A minibinder meets a Pseudomonas pilus protein

The starting design is a 65-residue minibinder whose four strands and neighboring loops lie against a type IV pilus protein from the Pseudomonas syringae group.

The target: MEISLIAHNVLVYRNALAEYAYAHKAASETVADNQLDLPTWYTRYSGVEGVIDAGRSYAFFGSPPPGLVSEMINLTRGSLAIGTATSGNLLTPSSGYVGIALPASVPNGAAVAYQ

The starting binder: RNMREVEYLGYIIWAARIGHEDYLNALAVPDKRKNEPVFYMDMPPDSTFEDIIRAGKEWIDEAEA

In silico complex, binder last:
């Protein structure tokens, strides 16, 4: 599967989760796909996962192929909300710095997009 | 305040406004011929649905040229 296809799949999923997370600020959980306002053409790829926590959404791919994080950054034109899960934090290549703390369910090494 | 889909030249433009006026707006344009997304752009937070749809149509116009 092409890296570009995976990157699009993660980003669309993050955006759908973000709407749900904004409406459910007290929730800390995974969300079933049928609860999300997903596009009619969208199918979540195997390996694309998500959680919401405290009004934020976290879409991630636990075993990312090389170049996935870079492609997600290219698609979002340098988003600071994209990076690699490192020791429980988001390592953001765009900033070159450790970003926010991630929910515990996000595995180390995952490609992550949050909002 | 949600999501809107518009068909244009065999593509489906998906326009999403998230977090309302203060957050990223999202655009993804699936390739209807392959049933796979082929274009994504975060739009500025003050983008309207019309702005997002216009950006999608512009991309499609260039892709079809």
């Amino acid at each position: 599967m092409e890296i570009s296809l995976i990157a699009h799949n993660v980003l669309v999923y993050r955006n759908a989760l973000a709407e749900y997370a904004y409406a459910h600020k007290a929730a800390s959980e995974t969300v079933a796909d049928n609860q999300l306002d997903l596009p009619t053409w969208y199918t979540r790829y195997s390996g694309v996962e998500g959680v919401i926590d405290a009004g934020r959404s976290y879409a991630f791919f636990g075993s990312p192929p090389p170049g996935l994080v870079s492609e997600m950054i290219n698609l979002t034109r340098g988003s600071l909300a994209i990076g690699t899960a490192t020791s429980g934090n988001l390592l953001t290549p765009s900033s070159g710095y450790v970003g926010i703390a991630l929910p515990a369910s996000v595995p180390n090494g995952a490609a992550v997009a949050y909002q | 305040r949600n999501m809107r889909e518009v068909e244009y030249l065999g593509y489906i433009i998906w326009a999403a406004r998230i977090g309302h006026e203060d957050y990223l707006n999202a655009l993804a344009v699936p390739d209807k011929r392959k049933n796979e997304p082929v274009f994504y752009m975060d739009m500025p937070p003050d983008s309207t649905f019309e702005d997002i749809i216009r950006a999608g149509k512009e991309w499609i116009d260039e892709a079809e040229a």

Every structure and binding outcome here is computed, with nothing measured in the lab. The binder covers a target helix bearing His8, Val12, Arg14, Asn15 and Tyr22, along with a loop that includes Asp37 to Trp41. Each design is made from the best one so far, the parent, and compared with it.

Binder Trp14, on strand 2, rests against the target's Val12, Pro39 and Trp41. Does W14I damage the interface? Yes, binding is predicted to suffer, and the parent stays. The variant cannot be placed reliably on the target. Isoleucine is probably too small to bridge helix and loop as the broad tryptophan ring does.

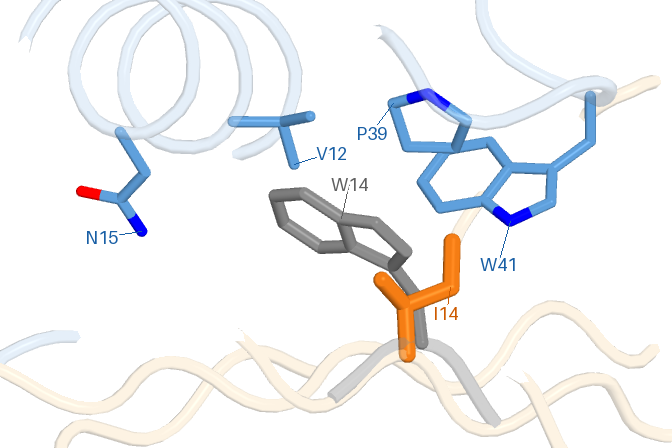
W14I laid onto the parent's pose, with the old side chain gray, the new one orange, and target Val12, Asn15, Pro39 and Trp41 blue. Only one of the repeated predictions is pictured each time, with dashes for its possible hydrogen bonds; the discussion ignores those that don't recur across predictions.

W14F changes the same tryptophan, while Y40V replaces a strand 4 tyrosine that touches target His8, Leu11 and Leu75 and hydrogen-bonds to Asn15. Is it true that this pair binds more poorly than the parent? Yes, by prediction, and no dependable arrangement emerges. Both changes shrink an aromatic side chain, so either could be responsible.

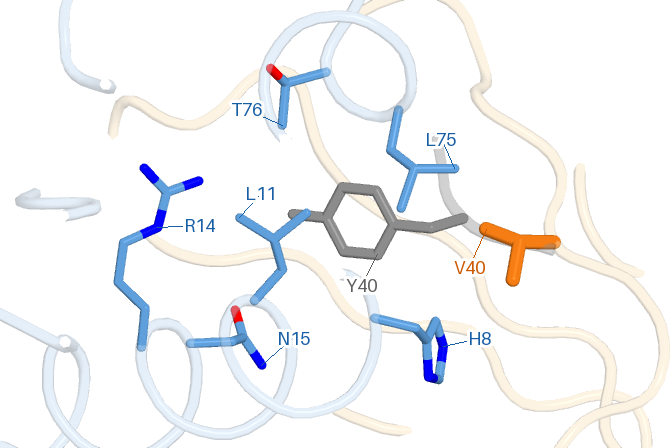
Y40V among target His8, Leu11, Arg14, Asn15, Leu75 and Thr76.

Binder Met41, on strand 4, only grazes target Leu75 and Arg77. Should M41R keep, gain or lose binding? It is predicted to gain a great deal, and becomes the parent. The new arginine sits near target Arg77, a pairing of like charges that does not explain the gain. Elsewhere, binder Glu5 settles against target Thr40, and binder Ile18 trades target Asn15 for Glu19 and Tyr22, so the binder may have shifted its seat.

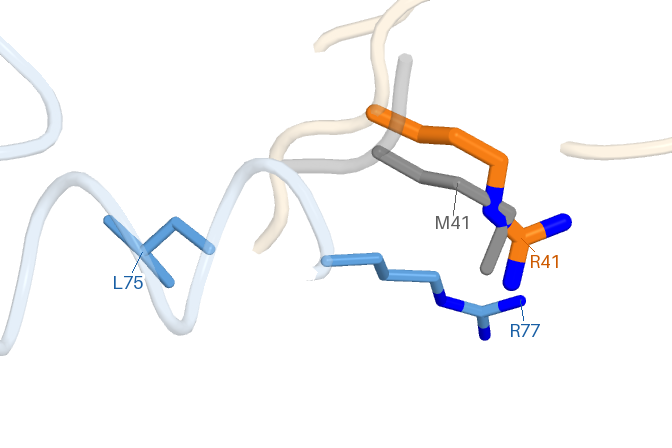
M41R beside target Leu75 and Arg77.

Binder Ala26, on strand 3, touches target Asn15, and binder Pro37, on strand 4, lies against target His8 and Trp41. Do A26N and P37N together harm the interface? Yes, predicted binding falls sharply. Asn26 adds a hydrogen bond to target Asn15, but Asn37 keeps only His8, and binder Glu5 lets go of target Thr40. Losing proline's nonpolar fit against Trp41 is a plausible cost, though neither change is tested alone.

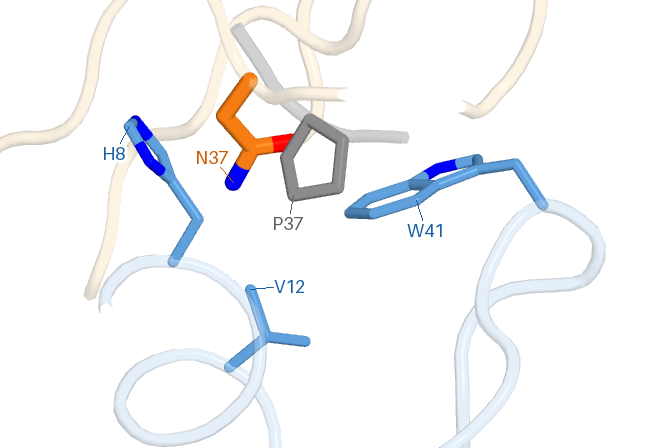
P37N with target His8, Val12 and Trp41.

Binder Lys34 sits in a loop without a lasting target partner, while Glu36, on strand 4, touches target Leu5. Is the design with K34V and E36W a weaker binder than the parent? Yes, it is modelled as much weaker. Trp36 still meets Leu5, and binder Asn35 gains a hydrogen bond to the backbone of target Trp41. However, binder Ile12 loses its packing with Trp41, as does binder Glu5 with target Thr40. The pair may disturb the fit along that target loop.

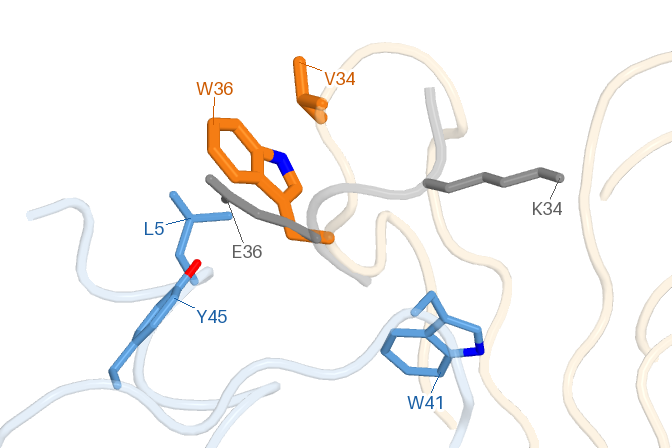
E36W and K34V with target Leu5, Trp41 and Tyr45.

Binder Glu5, on strand 1, hydrogen-bonds to target Thr40 and Trp41. What should E5D do to binding? A large loss is predicted. Aspartate keeps the charge but is one carbon shorter, and it scarcely reaches either partner. Farther off, binder Ile18 and Tyr23 lose target Tyr22, and Tyr23 loses its bond to the backbone of target Gly55. The cost may lie in this wider shift more than in the local bonds.

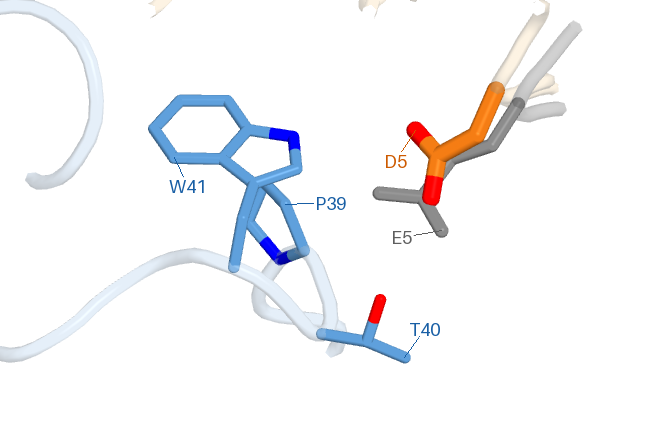
E5D next to target Pro39, Thr40 and Trp41.

On binder strand 4, Val38 brushes target His8 and Asp42 forms a salt bridge with target Arg14. Do V38L and D42P damage the interface? Yes, binding is expected to suffer badly, and the binder's position becomes uncertain. Proline removes the charge and tends to disrupt strands, which makes it the likelier cause, but the leucine may contribute.

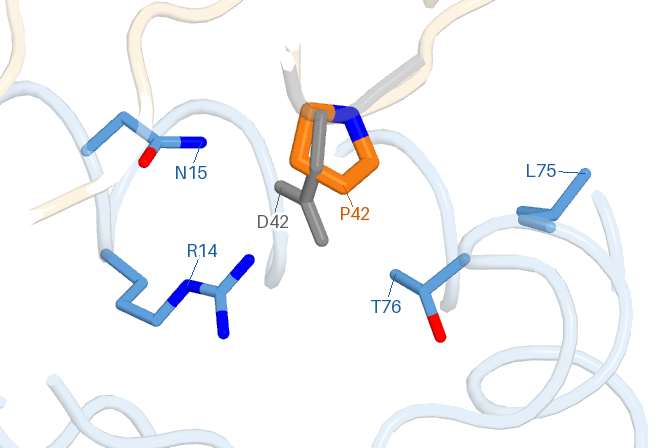
D42P laid onto the parent's pose, near target Arg14, Asn15, Leu75 and Thr76.

In this parent, binder Tyr40 nestles against target Leu11, Val12 and Thr76 and hydrogen-bonds to Arg14, while binder Lys34 still has no regular partner. Does combining K34I with Y40E give poorer binding? Yes, far poorer in the prediction, with no trustworthy placement. A charged glutamate probably suits this largely nonpolar patch badly, although its effect is not isolated.

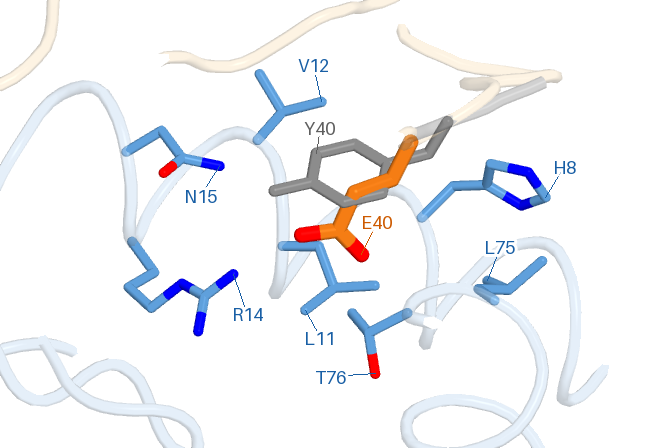
Y40E laid onto the parent's pose, among target residues including Leu11, Val12, Arg14 and Thr76.

Binder Met3, on strand 1, leans on target Asp37. Is M3F, paired with Y40V at that same tyrosine, expected to keep, gain or lose binding? It is expected to lose heavily, and the complex is too uncertain to read. Both designs containing Y40V have now fallen behind, which suggests that valine cannot fill the ring's space.

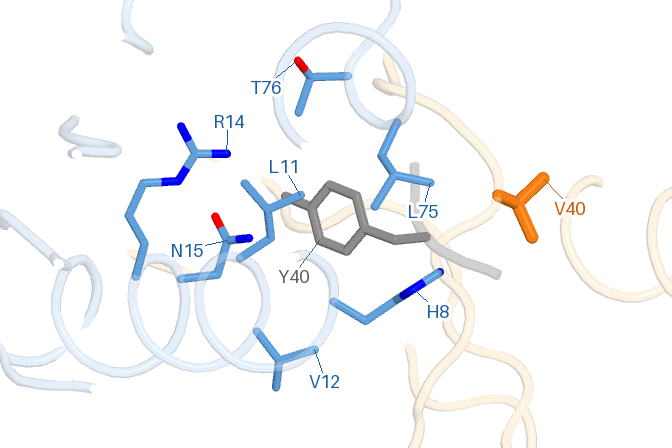
Y40V laid onto the parent's pose, with target Leu11, Val12, Arg14, Thr76 and their neighbors.

Binder Ala26 and Glu36 still touch target Asn15 and Leu5, respectively. Do A26S and E36R hurt the interface? No, predicted binding improves, and both join M41R in the parent. Ser26 hydrogen-bonds to Asn15, while Arg36 finds no stable partner. Binder Val29, Asp31 and Val38 pick up target His8, Leu5 and Ser4, respectively, though binder Glu5 loses target Thr40. A small hydroxyl seems well suited to the Asn15 amide, but the credit belongs to the pair.

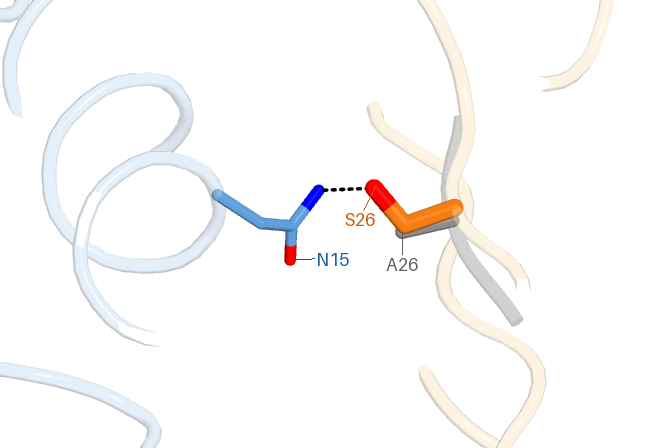
A26S beside target Asn15.

Binder Tyr23, in a loop, touches target Tyr22 and bonds to the Gly55 backbone, while binder Tyr40 lies on target Leu11, Val12 and Thr76. Does the design with Y23M and Y40A bind more poorly than the parent? Yes, it is computed to be far weaker, with no clear way of sitting. Each change removes a ring and a hydroxyl, so two separate footholds may weaken at once.

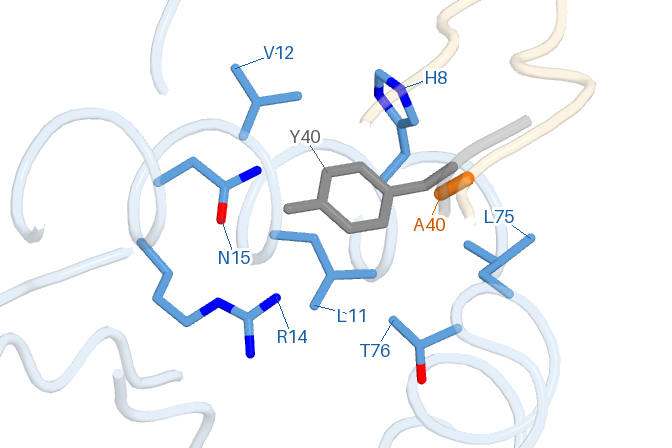
Y40A among target residues including Leu11, Val12, Leu75 and Thr76.

Binder Pro30, on strand 3, touches target Trp41. Will P30Y keep, gain or lose binding? A gain is predicted, and this design becomes the parent. Tyr30 keeps the contact, probably offering the tryptophan a broader surface. Binder Glu5 recovers its hydrogen bonds to target Thr40 while losing the one to Trp41. Binder Trp14 also gives up Trp41, and binder Val29 its bond to target His8.

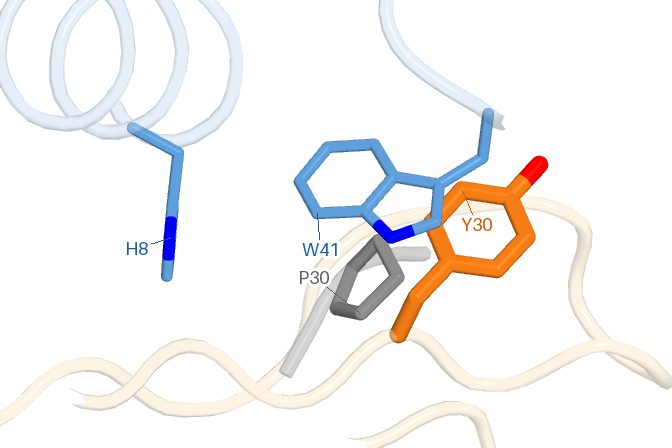
P30Y with target His8 and Trp41.

Binder Glu5 now rests on target Pro39 as well as bonding to Thr40. Does E5P damage the interface? No, predicted binding holds, and the parent is kept. Pro5 makes no lasting contact, but binder Arg4 forms salt bridges with target Glu19 and Asp37, which may compensate. Despite the E5D result, glutamate's hydrogen bonds appear dispensable, at least in this parent.

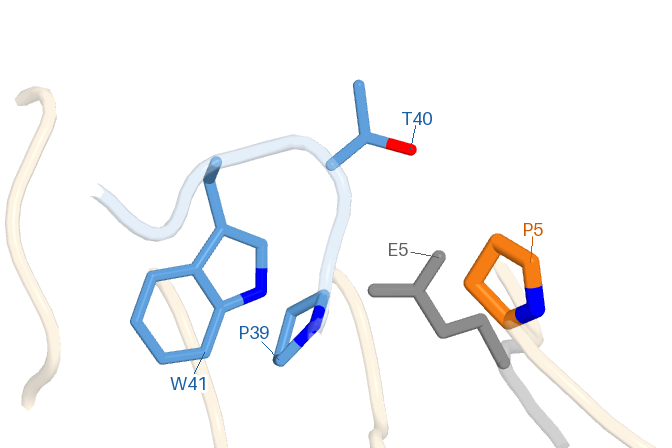
E5P with target Pro39, Thr40 and Trp41.

In the binder's loops, Asn2 hydrogen-bonds to target Glu19, and the backbone of Leu24 bonds to target Gln115. Is binding poorer with N2D and L24V? No, it is predicted to be comparable, and neither is carried forward. Val24 keeps the backbone bond, which needs no particular side chain. Asp2 puts a like charge near Glu19, perhaps offset by a new backbone bond from binder Asp22 to target Arg56.

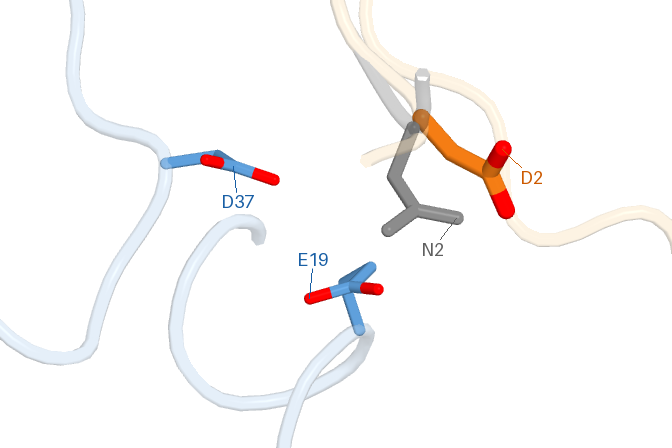
N2D near target Glu19 and Asp37.

Binder Met3 still lies against target Asp37. What is expected of M3K? Modelled binding is about the same, so the parent stays. Lys3 keeps that contact and adds a salt bridge to target Glu19, but binder Tyr40 loses its hydrogen bond to target Asn15. The gains and losses may simply cancel.

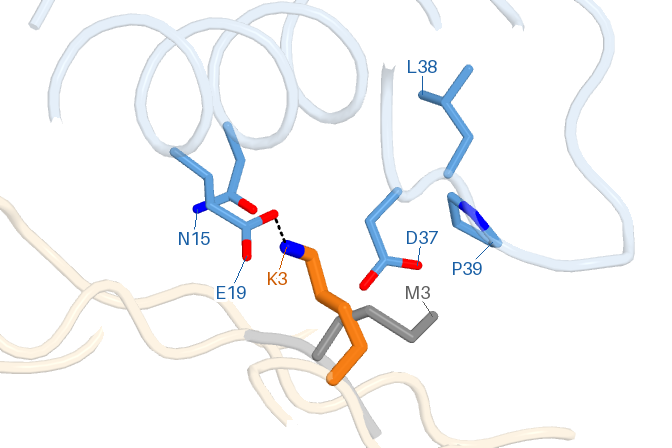
M3K with target Asn15, Glu19, Asp37, Leu38 and Pro39.

Binder Phe39, on strand 4, makes only glancing contact with target His8. Does F39Y harm the interface? No, binding is predicted to hold, and the parent is unchanged. Tyr39 just skims target His8 and Arg77, so its hydroxyl probably has little to do, although the backbone of binder Tyr40 gains a bond to Arg77.

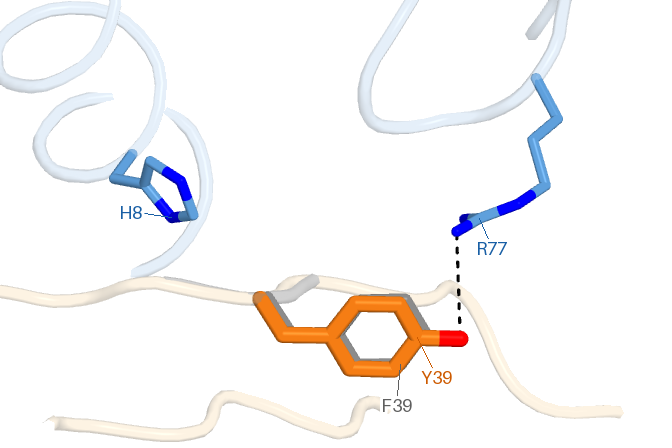
F39Y near target His8 and Arg77.

Binder His20, in a loop, sits against target Tyr22. Is it true that H20L binds more poorly than the parent? Yes, the predicted loss is large. Leu20 still touches Tyr22, but binder Tyr23 loses target Gly55 and Gln115, and binder Leu24 trades its backbone bond to Gln115 for simple packing. Histidine may help hold this loop in shape.

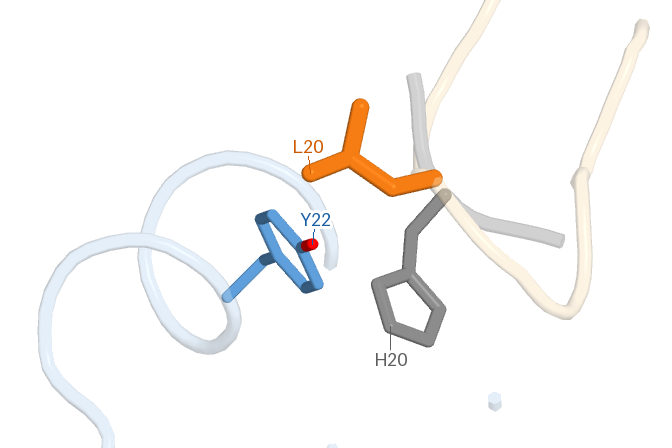
H20L beside target Tyr22.

The best design overall carries A26S, P30Y, E36R and M41R. It is predicted to bind far better than the start, through a confidently modelled interface.

Its sequence: RNMREVEYLGYIIWAARIGHEDYLNSLAVYDKRKNRPVFYRDMPPDSTFEDIIRAGKEWIDEAEA

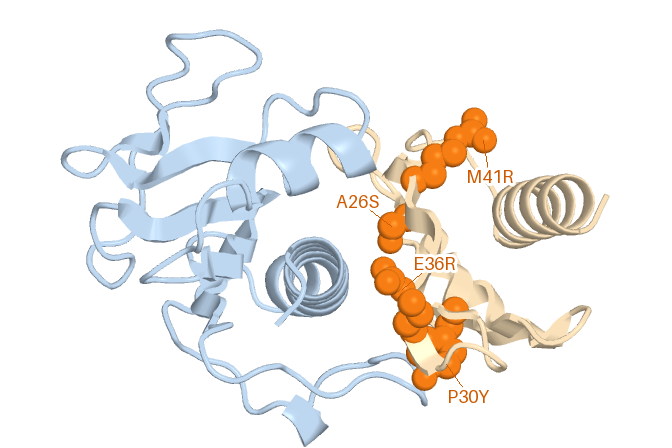
The final complex, with the target pale blue, the binder pale orange, and side chains that differ from the start as orange spheres.

Against this target, the predictions favor large aromatic side chains at binder positions 14 and 40. Trp14 covers target Val12, Asn15 and Pro39, while Tyr40 meets target Leu11, Leu75 and Thr76 and hydrogen-bonds to Arg14 and Asn15. They also favor surrounding target Trp41 with nonpolar surface, here from binder Ile12, Tyr30 and Pro37, and keeping binder Ile18, His20 and Tyr23 around target Tyr22.

Among polar residues, the favored binder pairs Ser26 with target Asn15, Asp42 with target Arg14 and, in the final complex, Arg36 with target Glu2. Arginine at binder position 41 brings the largest predicted gain, for reasons the contacts leave unclear. Binder positions 2, 3, 24 and 39 tolerate some change, and position 5 accepts glutamate or proline, though aspartate fares badly.

The predictions argue against shrinking binder Trp14 or putting leucine at position 20. Less directly, since those changes always come in pairs, they also argue against replacing binder Tyr40, making position 37 polar, or placing proline at position 42.